# Side-chain swaps at a nanobody interface with UreE

Target, the urease accessory protein UreE from Pseudomonadota: MLILNQRTQQLATDSVALAYDERKRSRLKVTLASGAEAGIFLERGDHLHGGDKLAAEDGSAVVEILAAPEKLIEAIADSPLLFARAAYHLGNRHVPVQILPTENGGKLRFQTDHVLAEMVRGLGCSVSDAEAPFQPESGAYGGGHHHGDESATDLHNPGHGPHRSVPKIHEFKPR

Starting nanobody (VHH): QVQLVESGGGLVQPGRSLRLSCAASGYTLPFALAAWYRQAPGKQRELVASIISDGRIDYADSVKGRFTISRDNGKNTVYLQMNSLKPEDTAVYYCNVNGSEYWGQGTQVTVSS

Backbone model:
């Protein structure tokens, strides 16, 4: 079993597709595209994004992480104000949200949840099911190296929420 | 350099079947993720089906039970079997592998009387 524990910029020699909840884990056993088995071992709070690469400890492989498509809810707002309101209410509930701008408003994607779907529909969004890679917004300080394993759904700059005022710079130091 | 070539589209009557193929070249690695997308005129491109290397498959609700994605890793080929076609399936169909930024020209599927 390969041990994947080092981030790298080297060219990939293998790959694996993972959904968002899998990419949040600090320890995960995976089957690579080649059929090889590997263990991913990262520090707690260190999340994987599509495009990230991990080197095997023994130097035998470089594995690219791909974001696997998954079931999502898509809310479409047809004005900037509606878009901002929908994002605010989802962020208030600490929902991981992917933000996709449009000409007249925006699209918000989040993991399937009937209550959240009804909430954004009630605000005036058009709501539908979607199957897509999910890469939600990271926290305002970009690292997510804080010890909370909460999703980085806060889209606003440093003036929001308690974790924004608490995550000290030292929590984002490279490890 | 990555190249994706879709084929197998055409004009068919409702209720008929088509099998799409996607040949990928320029890859030196097995596919971790293979997917089919479609885009109807004036609409956004949407995911139709995907398959990842551990065997998990996902389908859009609108095609579930009618379409089947498969792959042949030995030939770097991805397939989409489309059964019970409906007029709303009319679109250009594109494949994508490993989330490549490169797209082929697609293959047109038209379902009409």
């Amino acid at each position: 079993m390969l041990i994947l524990n080092q981030r790298t910029q080297q060219l990939a020699t293998d790959s694996v597709a993972l959904a968002y909840d899998e990419r949040k884990r600090s320890r995960l056993k995976v089957t690579l595209a080649s059929g090889a088995e590997a263990g991913i071992f990262l520090e707690r709070g260190d999340h994987l994004h599509g495009g990230d690469k991990l080197a095997a400890e023994d130097g035998s492989a470089v594995v690219e992480i791909l974001a696997a498509p998954e079931k999502l809810i898509e809310a479409i707002a047809d004005s900037p104000l509606l878009f901002a309101r929908a994002a605010y209410h989802l962020g208030n509930r600490h929902v991981p949200v992917q933000i996709l701008p449009t000409e007249n408003g925006g699209k918000l994607r989040f993991q399937t949840d009937h209550v959240l779907a009804e909430m954004v529909r009630g605000l005036g969004c058009s709501v539908s099911d979607a199957e897509a890679p999910f890469q939600p917004e990271s926290g305002a300080y970009g690292g997510g190296h804080h010890h909370g394993d909460e999703s980085a759904t806060d889209l606003h700059n440093p003036g929001h929420g308690p974790h924004r005022s608490v995550p000290k710079i030292h929590e984002f130091k490279p490890r | 350099q990555v190249q994706l070539v879709e084929s197998g589209g055409g004009l068919v009557q409702p209720g008929r079947s088509l099998r799409l193929s996607c040949a990928a070249s320029g890859y030196t690695l097995p596919f971790a993720l293979a997917a089919w997308y479609r885009q109807a005129p004036g609409k956004q491109r949407e995911l139709v089906a995907s398959i990842i290397s551990d065997g998990r498959i996902d389908y859009a609700d609108s095609v579930k039970g009618r379409f089947t994605i498969s792959r042949d890793n030995g030939k770097n080929t991805v397939y989409l079997q489309m059964n019970s076609l409906k007029p709303e399936d009319t679109a250009v169909y594109y494949c994508n592998v490993n989330g490549s930024e490169y797209w082929g020209q697609g293959t047109q599927v038209t379902v009409s009387s």

Numbering is sequential along each chain and follows no antibody scheme. All structures and outcomes are inferred from computational predictions rather than measured.

The site on UreE combines strand residues D14 to A17, T31, L32 and L66 with loops around A12, A33 and P69. Charged target residues border it, including E22 on a helix and K71, D129 and E131 on strands. The starting binder lays CDR1 across target A12, T13, S15, V16, A33 and S34, while CDR2 reaches target A17, E22, A33 and P69. Framework L47 and CDR3 N98 add further contacts. Each variant is made from the running best and compared with it, and every swap is in the binder.

## CDR2 between the target's helix and strands

With R56->Y in CDR2, predicted affinity falls sharply. The arginine forms a salt bridge with target E22, which an uncharged tyrosine cannot replace. The variant has no reliable placement on UreE, suggesting that this charge pair helps to anchor the loop.

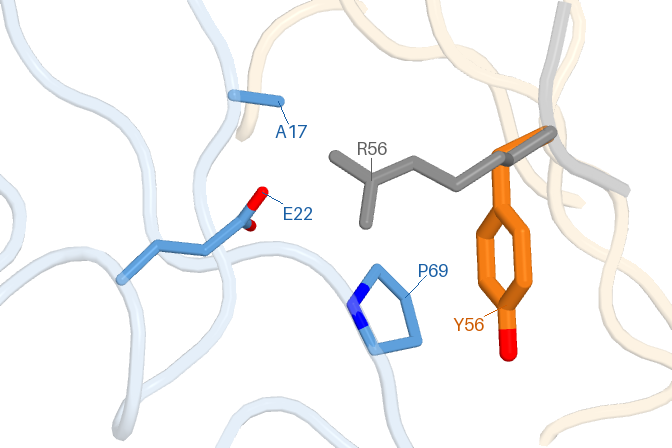
R56->Y is laid onto the earlier pose near target A17, E22 and P69, with the old side chain gray, the new one orange and target residues blue. Dashes in these pictures mark polar contacts in a single prediction; the text goes by what most predictions agree on, which may be fewer bonds.

The CDR2 swap S53->N is predicted to bind much more tightly. Serine only rests against target A33, whereas asparagine meets target V16 and hydrogen bonds to the backbone of target A17 and T31. Its longer amide side chain probably reaches backbone groups that serine cannot. The gain comes even though binder D54 now lies near the like-charged target E22, and this variant becomes the running best.

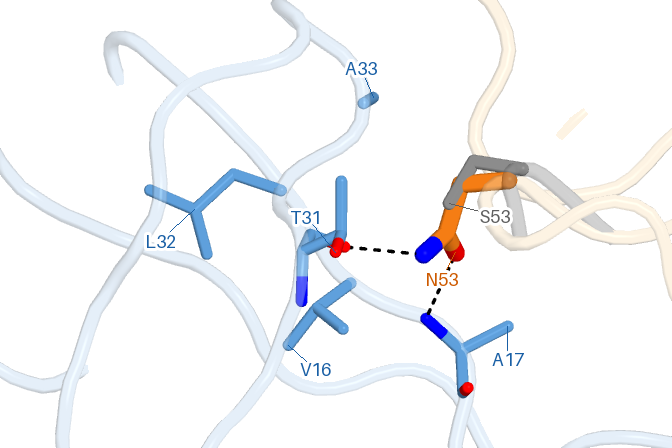
S53->N is shown with target V16, A17, T31, L32 and A33.

## CDR1 and the adjoining CDR2 loop

The combination P30->E/N53->S/D54->G comes out far behind in the prediction, with no dependable binding mode. It removes the CDR1 proline lying against target A33 and S34, gives up the hydrogen-bonding amide at position 53, and replaces the aspartate near target E22 with a flexible glycine. Reversing the asparagine gain probably contributes, but the three effects cannot be separated.

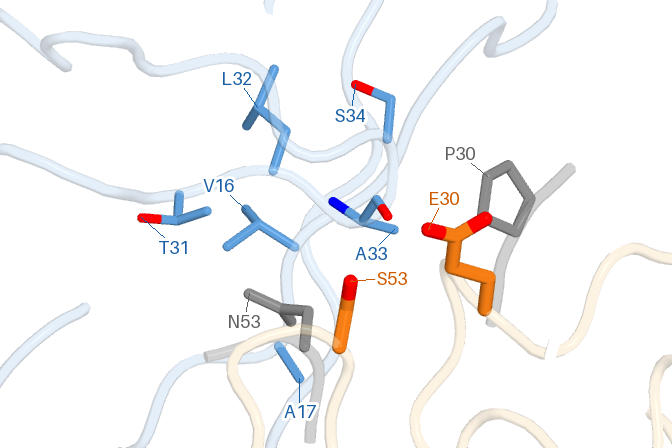
N53->S and P30->E are overlaid on the earlier pose beside target V16, A17 and T31 to S34.

In CDR1, F31->L is predicted to be neutral. Both side chains only graze target A33, so the aromatic ring appears dispensable. A hydrogen bond appears between framework Q44 and target K107 without evident benefit, and the running best keeps F31.

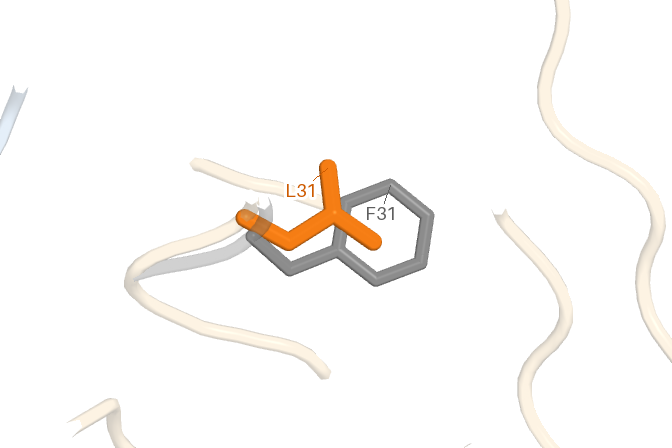
F31->L is shown with no target residue near enough to draw.

At the next position, A32->Y is predicted to be strongly deleterious. The alanine methyl group sits against the target strand at S15 and V16, and with tyrosine the binder finds no convincing pose. A large ring probably cannot fit where the two chains approach so closely.

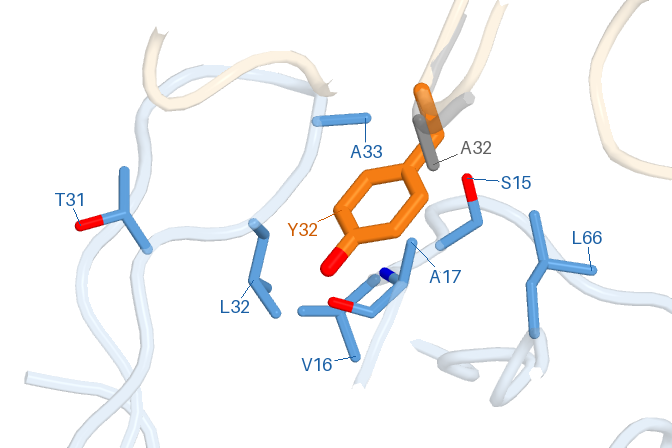
A32->Y is placed on the earlier pose among target S15 to A17, T31 to A33 and L66.

## The far end of CDR2 and the edge of CDR1

Predicted affinity falls with Y59->G. In the running best, this CDR2 residue hydrogen bonds through its backbone to target K71, but glycine keeps no stable contact. The binder shifts and its N53 leaves target V16, although two close approaches between acidic residues also disappear. Because the lost bond involves the backbone, the tyrosine side chain may act indirectly by holding this segment in shape.

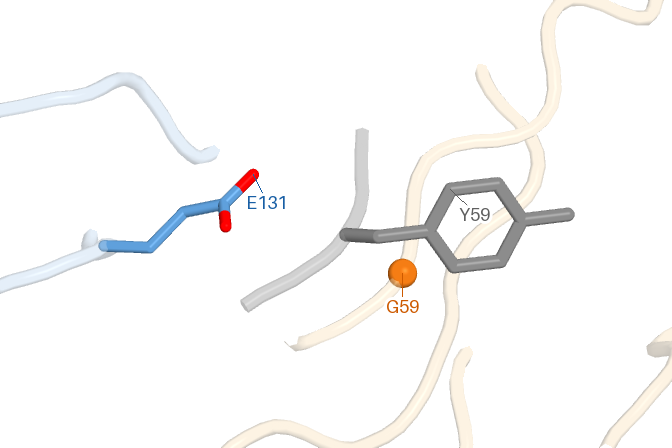
Y59->G is shown near target E131.

Back in CDR1, the F31->R variant is predicted to bind far more weakly. Phenylalanine has only marginal contact with target A33, so direct contacts do not explain why the pose becomes uncertain. Since leucine is tolerated, the loop may need a nonpolar residue here to support its own conformation.

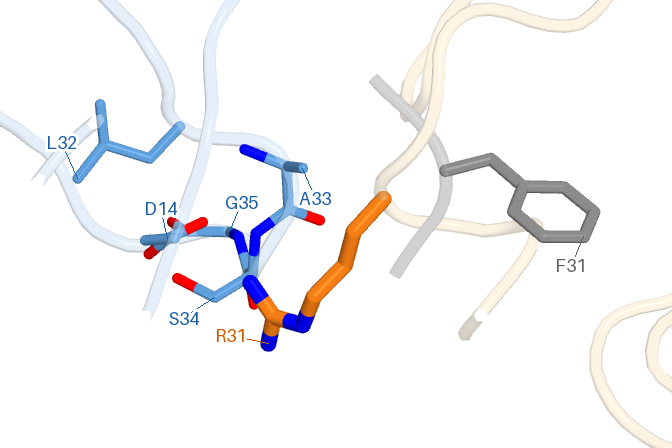
F31->R is laid onto the earlier pose beside target D14 and L32 to G35.

The CDR2 charge reversal D58->K leaves predicted affinity about level. Aspartate skims target P69, E70 and K71, while lysine settles against target E70. Binder D54 and D61 lose their like-charge approaches to target E22 and E131, respectively, but the bond from binder Y59 to target K71 also goes. These changes may cancel, and the swap is not adopted here.

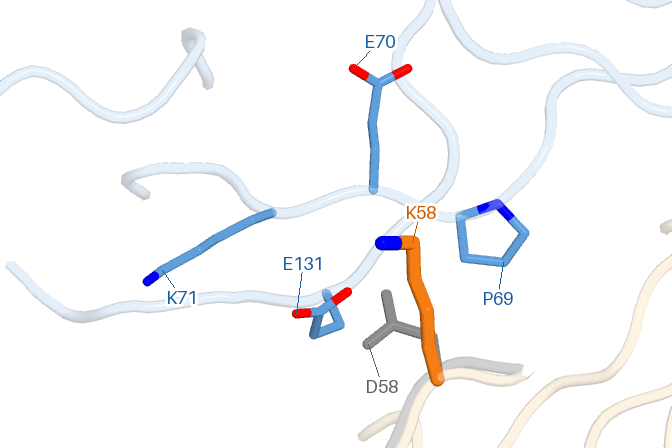
D58->K is shown with target P69, E70, K71 and E131.

## CDR2 opposite target E22 and A17

R56->N comes out behind in the prediction. The short, neutral asparagine loses the salt bridge to target E22 and finds no lasting partner. Binder N53 gains contact with target A17 but loses target V16 and its hydrogen bond to target T31. Together with the tyrosine result, this suggests that position 56 needs the reach and positive charge of arginine.

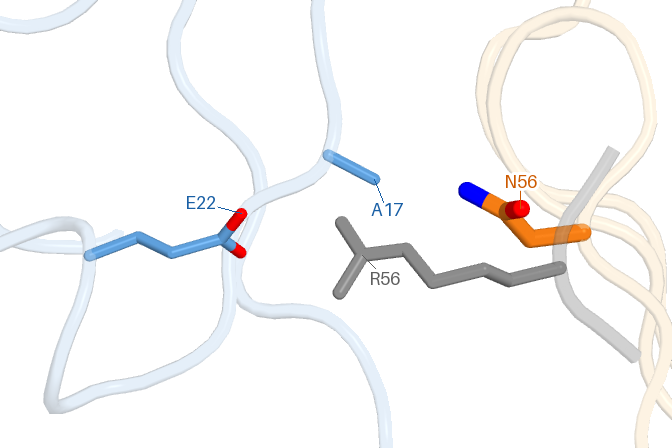
R56->N is shown beside target A17 and E22.

For N53->Y, predicted affinity drops steeply. The amide that bonds to the backbone of target A17 and T31 gives way to a bulky ring, and no reliable complex emerges. Tyrosine can form hydrogen bonds, but its size and geometry probably do not suit this space.

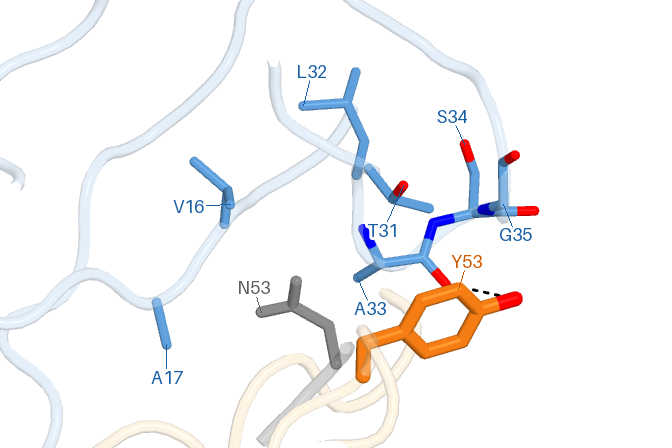
N53->Y is overlaid on the earlier pose with target V16, A17 and T31 to G35.

## CDR1 along target D14 and S15

Predicted affinity rises with F31->I, which joins N53 in the running best. Isoleucine lightly brushes target S15 as well as A33, and the neighboring binder P30 gains contact with target D14. Leucine gives no such benefit, so branching close to the backbone may be what seats the loop better.

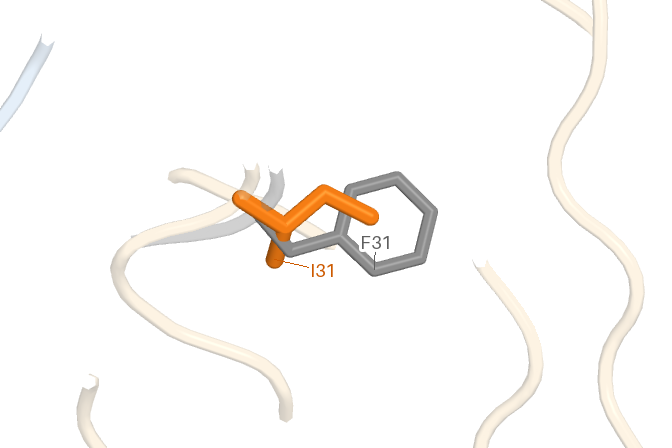
F31->I is shown without target residues, as none lies close enough.

The P30->R variant is predicted to bind more weakly. Proline contacts target D14, A33 and S34 and makes a backbone hydrogen bond to target S15. Arginine retains only the A33 contact, and binder N53 loses its own contact with that residue. The compact, rigid proline probably fits this surface better than a long, flexible side chain.

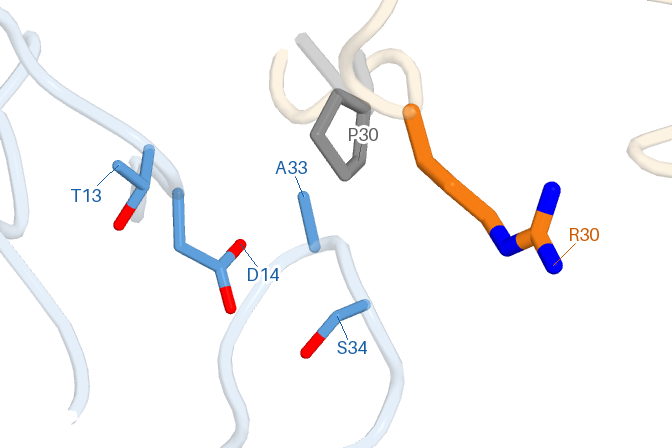
P30->R is shown with target T13, D14, A33 and S34.

## CDR1 and CDR2 across the target's A33 and P69 loops

Together, P30->R/S50->D/D58->K are predicted to be highly deleterious, and the binder has no trustworthy pose. Alongside the loss of proline, a negative charge replaces the CDR2 serine that skims target P69, and lysine replaces an aspartate near target E131. P30->R is unfavorable alone, but the larger loss here cannot be assigned to one swap.

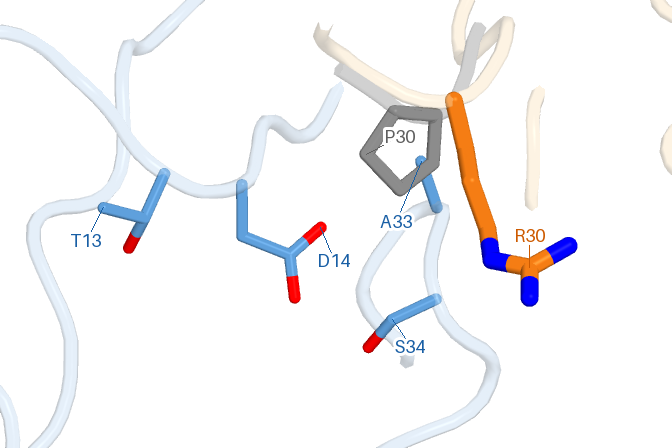
P30->R is laid onto the earlier pose near target T13, D14, A33 and S34.

Y27->S/S50->D/D54->P comes out about even in the prediction and is not carried forward. Position 27 in CDR1 has no persistent target contact before or after. P54 trades an unfavorable approach to target E22 for contacts with target T31, L32 and A33, while D50 brings a like charge near target E131.

The pose also shifts. Binder L29 gains target S15 and binder L33 gains target A17 and L66, but binder P30 loses target S34 and framework L47 loses target P69 and E131. The gains and losses appear to balance.

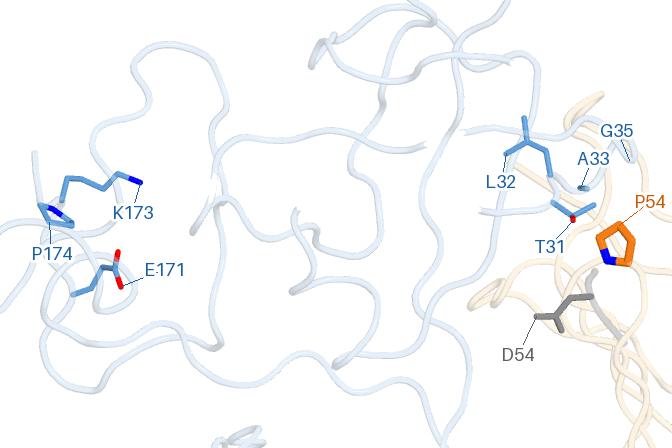
D54->P is shown with target T31 to A33, G35, E171, K173 and P174.

Y27->S/I52->L/D58->K comes out ahead in the prediction and becomes the running best. S27 again makes no stable contact. In a shifted pose, CDR2 position 52 moves from target A17 to A68, and K58 lies against target P69, removing the like-charge pairing with target E131. Binder N53 exchanges its bond to the backbone of target A17 for one to target L32, and binder D54 is no longer close to target E22. D58->K alone is neutral in an earlier background and I52->L is never isolated, so the credit belongs to the combination.

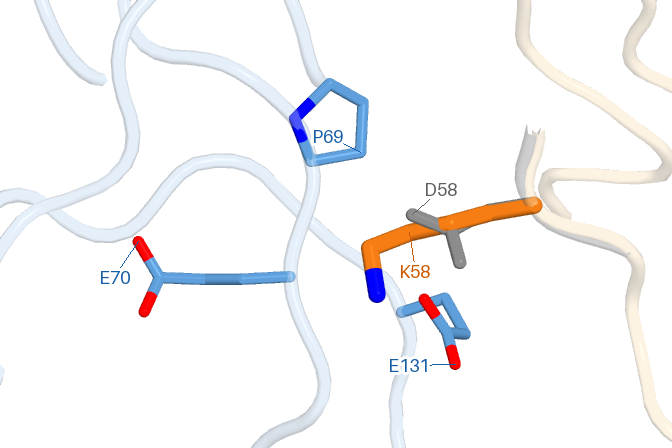
D58->K is shown near target P69, E70 and E131, with the old binder laid onto the new pose.

N53->Q leaves predicted affinity essentially unchanged. Asparagine bonds to the backbone of target T31 and L32, whereas glutamine bonds to that of target A17 and T31 and touches target V16 and L32 in addition to A33. Either amide seems to serve, and the running best keeps N53.

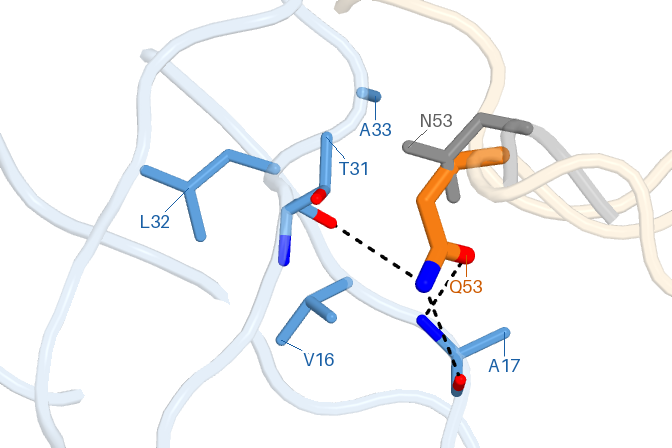
N53->Q is shown with target V16, A17, T31, L32 and A33.

## The interface as a whole

The best design overall carries Y27->S/F31->I/I52->L/S53->N/D58->K. Its interface is modelled with confidence, and it is predicted to bind far more tightly than the starting nanobody.

Final sequence: QVQLVESGGGLVQPGRSLRLSCAASGSTLPIALAAWYRQAPGKQRELVASILNDGRIKYADSVKGRFTISRDNGKNTVYLQMNSLKPEDTAVYYCNVNGSEYWGQGTQVTVSS

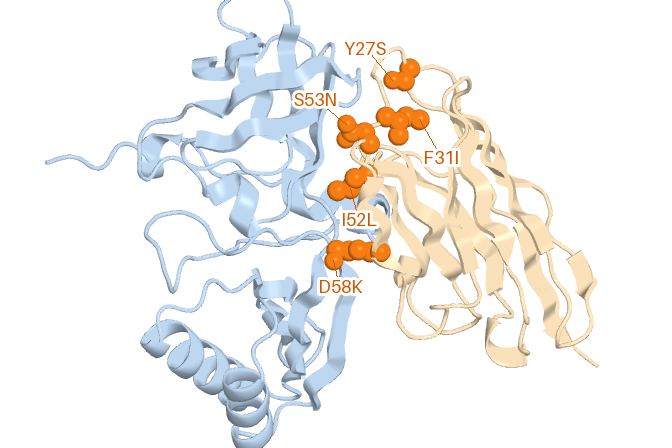
The final complex shows UreE in pale blue and the binder in pale orange, with side chains that differ from the start as orange spheres.

Against this site, the predictions favor two polar anchors in CDR2: an amide at position 53 to bond with the target backbone around T31, and arginine at 56 to pair with target E22. In CDR1 they favor proline at 30, a small residue at 32 against target S15 and V16, and a nonpolar residue at 31, with isoleucine the best of those tried. Binder L52 and K58 suit the target's A68 and P69 loop, though their advantage appears only in combination with each other and S27. Binder L29, L33, L47 and N98 supply further contacts but remain untested.

The predictions disfavor bulky aromatics at binder positions 32 and 53, arginine at 30 or 31, loss of the positive charge at 56, and glycine at 59.